A leucine at the very end of the target chain is the landmark of this site, which also takes in a pair of strands, parts of nearby helices and the loop leading to that leucine. The target is a thioredoxin domain-containing protein from Psychromonas, possibly just one domain of it, and the binder is a helical minibinder of 94 residues. All structures and outcomes here are computed, and none has been tested in the laboratory.

The target sequence is: MEYEMLVCTHCLAVNRAARDHFSNSPLCASCGATLLPERPVDADLELFQHLIVESSLPVVADFWGAWSTDSHAMVSAFITMTQTFKGDAVFIKINSESEQVLAGRYDLQDIPTFILFKEGKEYHRLSGELTEQEFKAWLERYLRVKREIVSFNPNLVL

The starting binder is: SALQRTIRYLKDEKSNYILDAEHGRAESLRAKMDFLRAVREALKRFVKDYPQYRDELQPLLNELTDLVMSGASKEEVAAKMDAIIGVLEAVAAQ

Folding the sequences together gives this model.
């Protein structure tokens, strides 16, 4: 039986949950909030640090900015990815203006920047506006959920 | 612009490849093909708008493919990515 360590995004308590119970919408034992939110969670430094240290699920972070037209264009896609990959990763939004420590730590060159964290470390990032299909393909590469069949033919024609 | 977005994407893919290589995550056939396909798809977007550059970019993609599939160093792969990005950056500077 596989278990995951789930950080409650409401109260920060760490919960141990069996993966085969994820379809039953597990709840935090301390506060009763859902452990698998259907929408991205706004995260400050404190929530981010708890996730990086305690979450056994990957974390997908949207570093966004209110001035950024590209950030606004990505809102729907990020919500859709949260729903599509529910239980496969934790999806958070980080306001790059109010969380300048985090923005500086990850050396953001462009906004939005999407960073995938595994085992508390940056795994990969992508910047700027993406189509929903591009974003989904990127996540499928790294989250190993609903992966499309990959051709192994190395002859790549333009 | 679409060109600047493609350049940014390629730079991110280069950085991601370097990070994967540093952590031993670039060795499998799947990791190699995922990277090469991502580069190919970005270059297809560029060539759709700038078809006159297909003949310059195809050999560079072939060379990148050969380097990755043969297990060349991350420095050699990064240098080839820089050559590819440089073609697009030269167009952006016009």
């Amino acid at each position: 039986m596989e278990y995951e360590m789930l950080v409650c995004t409401h109260c920060l308590a760490v919960n141990r949950a069996a993966r085969d119970h994820f379809s039953n919408s597990p709840l935090c034992a301390s506060c009763g909030a859902t452990l698998l939110p259907e929408r991205p969670v706004d995260a400050d430094l404190e929530l981010f640090q708890h996730l990086i240290v305690e979450s056994s699920l990957p974390v997908v972070a949207d570093f966004w900015g209110a001035w950024s037209t590209d950030s606004h264009a990505m809102v729907s896609a990020f919500i859709t990815m949260t729903q599509t990959f529910k239980g496969d990763a934790v999806f958070i939004k980080i306001n790059s203006e109010s969380e300048q420590v985090l923005a500086g730590r990850y050396d953001l060159q462009d906004i939005p920047t999407f960073i995938l964290f595994k085992e508390g470390k940056e795994y990969h990032r992508l910047s700027g506006e993406l189509t929903e299909q591009e974003f989904k393909a990127w996540l499928e590469r790294y989250l190993r959920v609903k992966r499309e069949i990959v051709s192994f033919n190395p002859n790549l024609v333009l | 612009s679409a060109l600047q977005r493609t350049i940014r994407y390629l730079k991110d893919e280069k950085s991601n490849y370097i990070l994967d290589a540093e952590h031993g995550r670039a060795e499998s056939l799947r990791a190699k093909m995922d990277f090469l396909r991502a580069v190919r798809e970005a270059l297809k977007r560029f060539v759709k708008d700038y078809p006159q550059y297909r003949d310059e970019l195809q050999p560079l993609l072939n060379e990148l493919t050969d380097l990755v599939m043969s297990g060349a160093s991350k420095e050699e792969v990064a240098a080839k990515m820089d050559a590819i990005i440089g073609v697009l950056e030269a167009v952006a500077a016009q």

Below, Asp70 and all residues numbered above 100 belong to the target, and the rest to the binder. The binder's first helix lies along the strand around Leu126, while its second and third meet the tail ending in Leu158. Each mutant is built from, and compared with, the current lead, initially the starting binder.

With arginine in place of Asn16 and methionine in place of Leu36, predicted affinity goes down. Asn16 rests against His124 and hydrogen-bonds to the Arg125 backbone, while Leu36 touches Leu156. The mutant cannot be placed reliably, so its contacts are unknown, but a long arginine may be unable to reproduce that short-range bond.

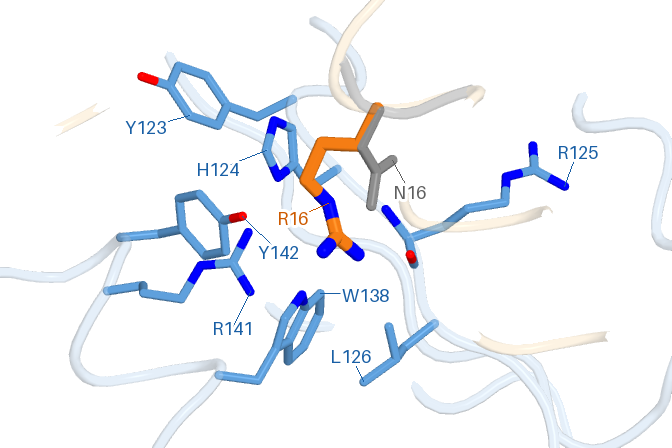
Arginine in place of Asn16, overlaid on the lead's pose near His124 and Arg125, with the old side chain gray, the new one orange and target residues blue. In every panel, a dashed line is a polar contact in that particular model; the text counts only contacts that most of the models share.

Isoleucine in place of Leu29, with methionine in place of Leu61, is predicted to be weaker than the current lead. These leucines meet Phe152 and the Leu156/Leu158 pair, respectively. No dependable pose emerges. Both swaps stay hydrophobic, which suggests that shape matters too.

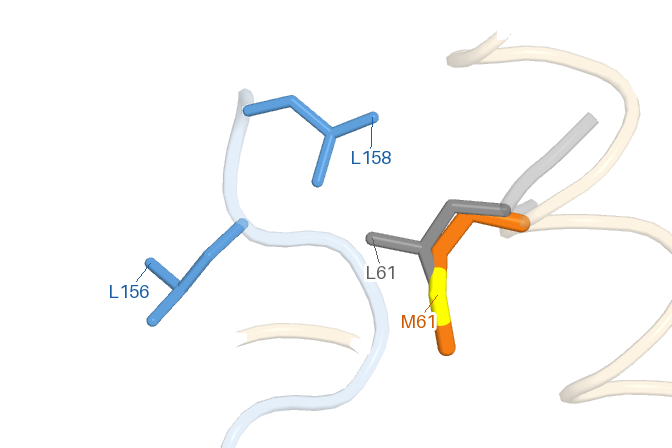
Methionine in place of Leu61, beside Leu156 and Leu158.

Given phenylalanine in place of Tyr9 and asparagine in place of Asp12, the binder is expected to bind less strongly. Both original residues lean on Leu126, and Asp12 hydrogen-bonds to the backbone and side chain of Ser127. The mutant's position is uncertain; losing a hydroxyl or a charged hydrogen-bond acceptor could be responsible.

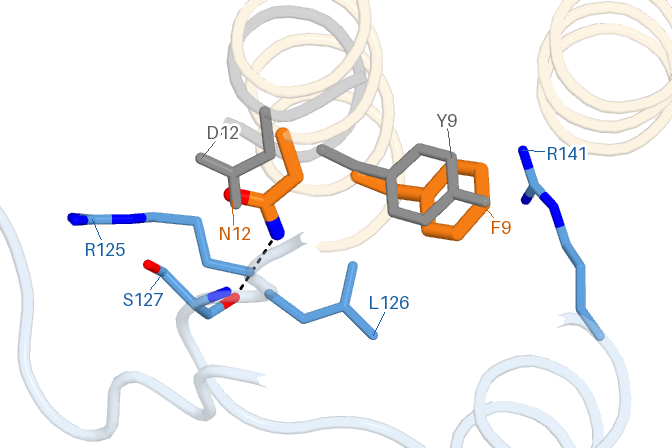
Phenylalanine in place of Tyr9 and asparagine in place of Asp12, near Leu126 and Ser127.

Under valine in place of Asp12 and methionine in place of Leu61, modelled affinity falls sharply. There is no trustworthy pose to inspect, but a valine side chain cannot hydrogen-bond to Ser127. Methionine again alters the contact with the tail leucines, so the blame cannot be assigned.

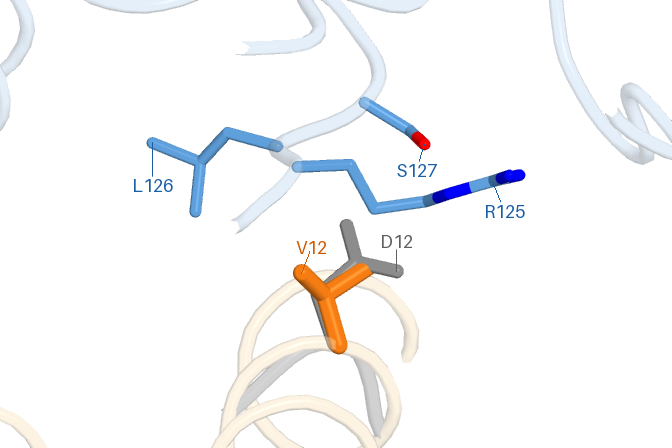
Valine in place of Asp12, overlaid on the lead's pose near Ser127.

A mutant with tryptophan in place of Leu43, asparagine in place of Arg45 and methionine in place of Gln58 is predicted to be far weaker, and finds no convincing pose. Leu43 touches Leu158, Arg45 forms a salt bridge with Glu134, and Gln58 hydrogen-bonds to the backbone of Leu156 and Leu158. The swaps probably sacrifice those polar links and may crowd the tail.

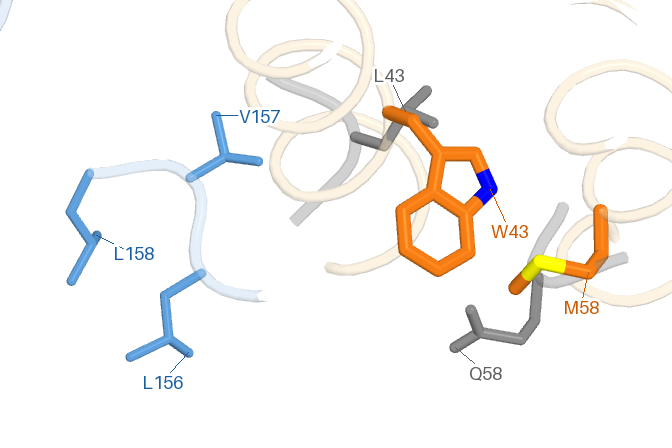
Tryptophan in place of Leu43 and methionine in place of Gln58, near Leu156 and Leu158.

If the binder takes histidine in place of Asp12, valine in place of Arg25 and tryptophan in place of Arg40, it is expected to bind less strongly. Its placement is unresolved. At stake are the bonds from Asp12 to Ser127 and from Arg25 to the Tyr123 backbone, plus Arg40's packing against Leu156 and Val157.

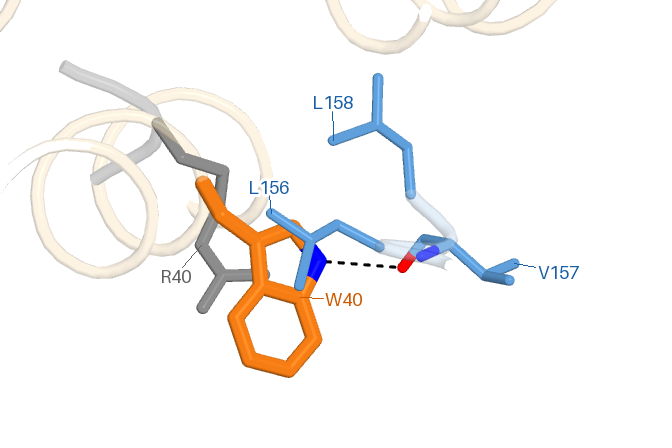
Tryptophan in place of Arg40, beside Leu156, Val157 and Leu158.

With tyrosine in place of Ala38 and proline in place of Arg54, predicted affinity drops steeply. The originals only graze Arg141 and Leu158, respectively, and the mutant has no reliable pose, so contacts explain little. Proline may disturb the third helix, or tyrosine may be too bulky.

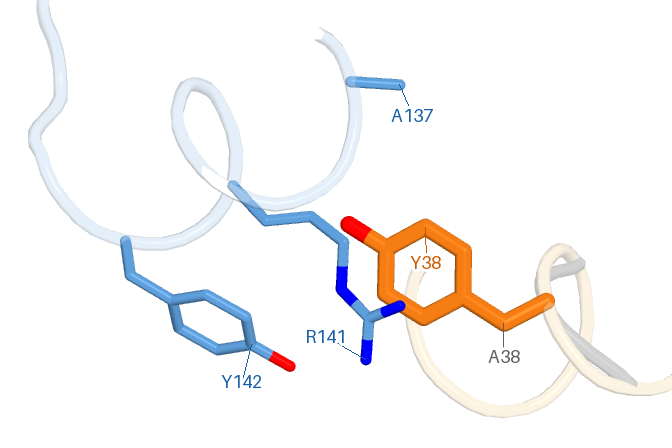
Tyrosine in place of Ala38, overlaid on the lead's pose near Arg141 and Tyr142.

Leucine in place of Arg5, glutamate in place of Arg30 and lysine in place of Leu57 give a much weaker predicted binder, with no settled position. Leucine cannot keep Arg5's salt bridges to Asp70 and Glu129. The other swaps change charge beside Val150 and Leu158, so several causes are plausible.

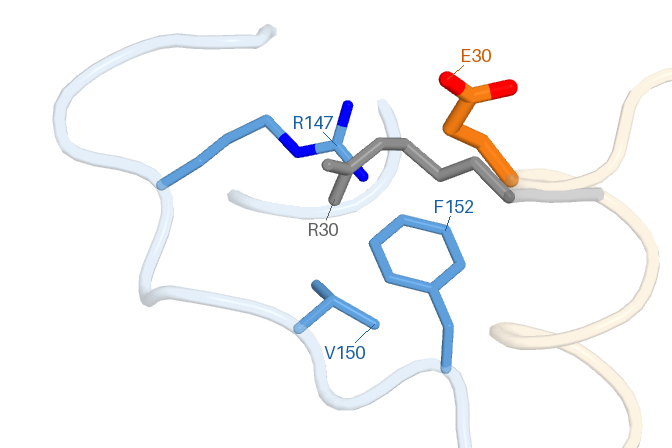
Glutamate in place of Arg30, overlaid on the lead's pose near Val150.

Given glutamate in place of Arg30, tyrosine in place of Asp34 and leucine in place of Arg37, the binder is expected to bind more strongly. Position 30 shifts from Val150 to Ile149. Tyr34 keeps the contact with Arg141 and adds Lys146, while Leu37 trades a hydrogen bond to the Ser151 backbone for packing against Phe152. Met33 now meets Ile149, and Leu36 moves from Leu156 to Phe152. This hydrophobic cluster seems to outweigh the losses, which include Glu13's salt bridge to Arg141 and Arg40's packing against Val157. Glu30 also appeared in the previous mutant, so a swap's company matters. This becomes the current lead.

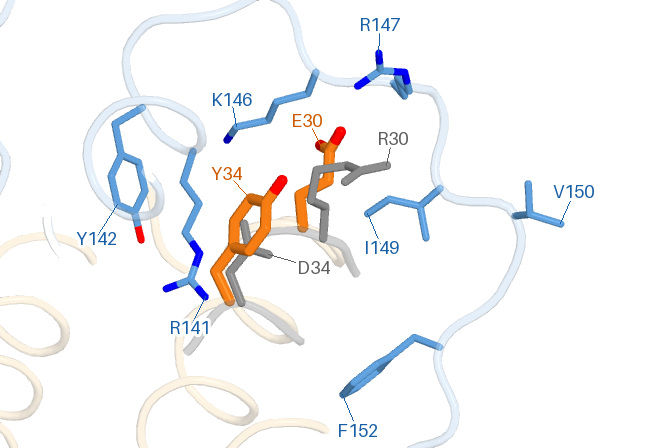
Glutamate in place of Arg30 and tyrosine in place of Asp34, near Arg141, Lys146 and Ile149.

Under phenylalanine in place of Arg8 and alanine in place of Glu30, computed affinity goes down a long way. Arg8 lies against Ser127 and Glu30 against Ile149. The new pose is unreliable, but an aromatic ring may suit the polar strand poorly, and alanine may fall short of Ile149.

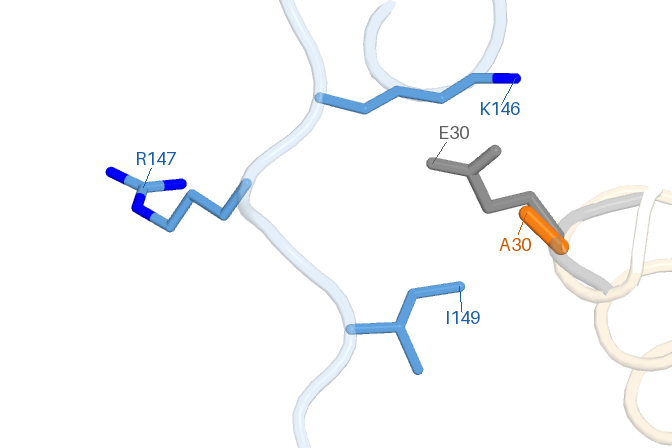
Alanine in place of Glu30, overlaid on the lead's pose near Lys146 and Ile149.

Glutamine in place of Glu13, with valine in place of Thr65, is predicted to be far stronger than the current lead. Position 13 only brushes Leu126, before and after. Valine replaces threonine's hydroxyl with a methyl, keeping Pro154 and adding Leu156, which plausibly suits these nonpolar neighbors. Tyr34 also gains Tyr142, and Arg54 settles against Leu158. Neither swap is isolated, and both are carried forward.

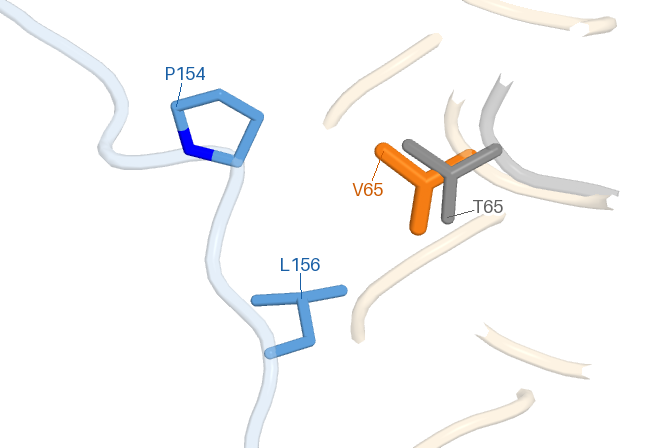
Valine in place of Thr65, beside Pro154 and Leu156.

If the binder takes glycine in place of Asn16, tyrosine in place of Glu30 and asparagine in place of Met33, it is expected to bind less strongly. Glycine loses the bond to Arg125 and hardly reaches His124. Tyr30 meets Arg141 instead of Ile149, and Asn33 puts a polar group against Phe152. The Leu19–Glu122, Tyr34–Tyr142 and Leu37–Phe152 contacts disappear, and gains at Arg5 and Tyr9 apparently fail to compensate.

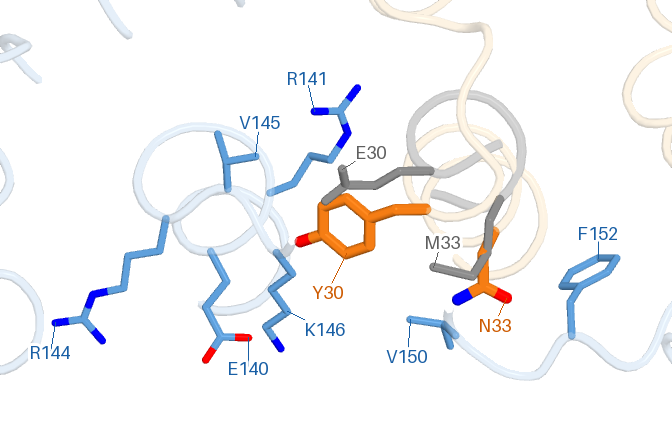
Tyrosine in place of Glu30 and asparagine in place of Met33, near Arg141 and Phe152.

With isoleucine in place of Arg25, tyrosine in place of Leu43 and phenylalanine in place of Leu57, predicted affinity plunges and the pose becomes uncertain. Isoleucine's side chain, like valine's earlier, cannot bond to the Tyr123 backbone. A ring at position 43 may again crowd Leu158, which Leu57 only skims.

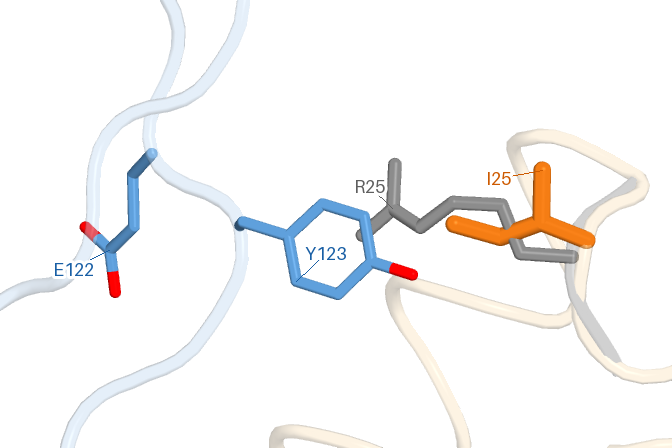
Isoleucine in place of Arg25, overlaid on the lead's pose near Glu122 and Tyr123.

Leucine in place of Asn16 and arginine in place of Leu36 make a far weaker predicted binder, again without a credible pose. Leucine lacks the amide that probably holds the Arg125 backbone, and arginine brings a charge to a position that packs against Phe152.

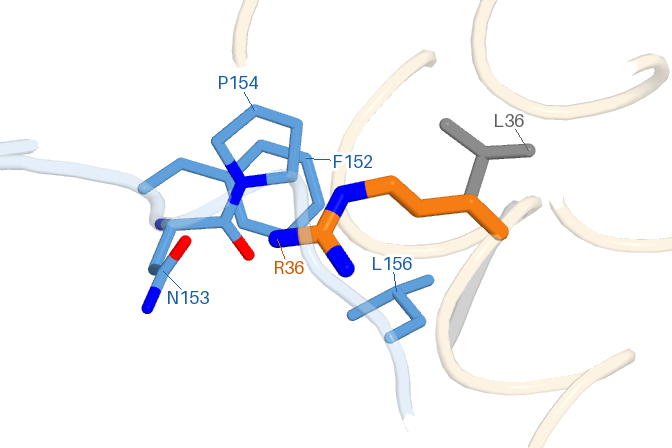
Arginine in place of Leu36, overlaid on the lead's pose near Phe152 and Leu156.

Given valine in place of Leu19 and tryptophan in place of Arg40, the binder is expected to bind about as strongly. The shorter valine leaves Glu122 and just grazes Tyr123. Tryptophan preserves the Leu156 contact and the bond to the Val157 backbone, and packs against Val157 too. Arg8 and Tyr9 gain contacts while Val65 loses Leu156, so the changes may cancel. The current lead stays.

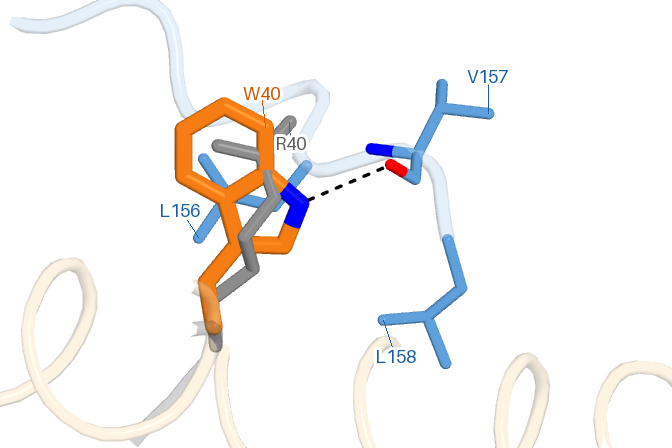
Tryptophan in place of Arg40, against Leu156 and Val157.

Under glutamate in place of Asp49 and phenylalanine in place of Leu57, modelled affinity goes up. Position 49 makes no lasting target contact in either form, and position 57 still only skims Leu158, so direct contacts do not explain the gain. The effect may be indirect, since Glu30 now packs against Lys146 and Arg45 against Glu134. Both swaps join the current lead.

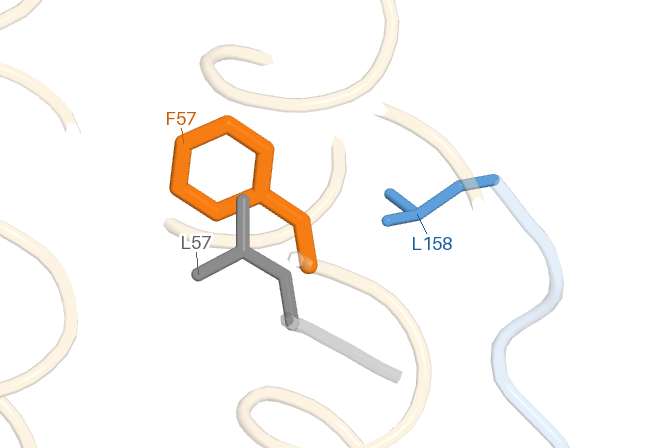
Phenylalanine in place of Leu57, near Leu158.

Proline in place of Leu29, with valine in place of Glu76, is predicted to be far weaker. Leu29 spans the stretch from Ile149 to Phe152, whereas proline holds none of it. Glu30 also loses Lys146 and Ile149, and Arg5 loses Glu129. Position 76 stays clear of the target throughout, making proline the likelier cause.

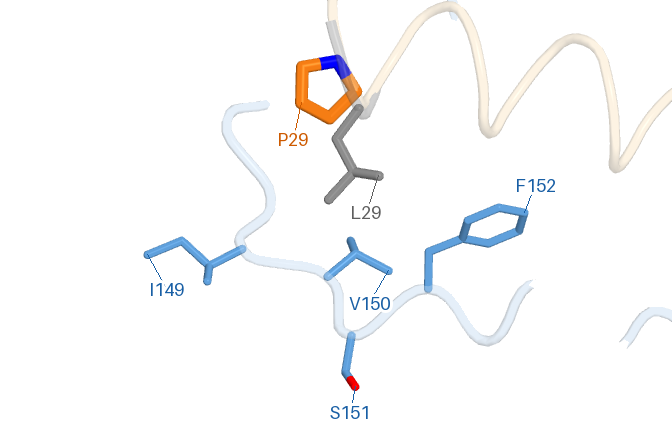
Proline in place of Leu29, near Ile149, Val150, Ser151 and Phe152.

The best design overall therefore carries Gln13, Glu30, Tyr34, Leu37, Glu49, Phe57 and Val65. Its interface is confidently modelled, and it is predicted to bind far more strongly than the starting binder.

Its sequence is: SALQRTIRYLKDQKSNYILDAEHGRAESLEAKMYFLLAVREALKRFVKEYPQYRDEFQPLLNELVDLVMSGASKEEVAAKMDAIIGVLEAVAAQ

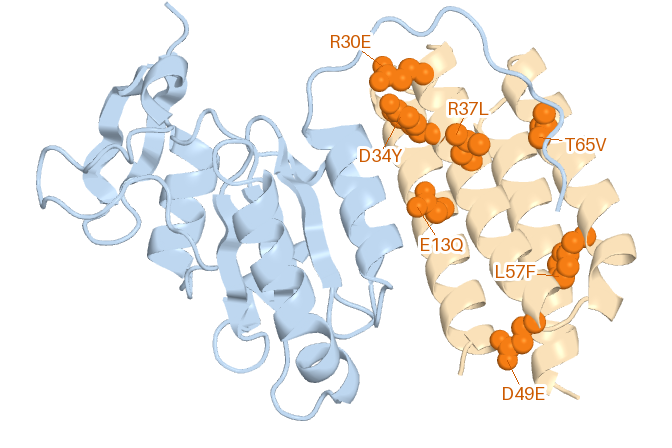
The final complex, with the target pale blue, the binder pale orange and side chains that differ from the start as orange spheres.

For this target, the predictions favor polar partners along the strand and hydrophobic cover over the tail, though swaps made in groups leave individual roles inferred. The strand is served by Asp12 at Ser127, Asn16 at Arg125, Asp20 at His124 and Arg25 at Tyr123, flanked by salt bridges from Arg8 to Asp110 and Arg45 to Glu134. Ile149 and Phe152 take nonpolar side chains at positions 29, 33, 36 and 37, with Glu30 and the aromatic Tyr34 alongside at Lys146. From Pro154 to Leu158, the favored partners are Leu43, Leu61 and Val65, with Gln58 and either arginine or tryptophan at position 40 bonding to the backbone. The predictions argue against removing the strand's hydrogen-bonding groups, placing charge against Phe152, putting large rings at position 43 or introducing proline into the contacting helices.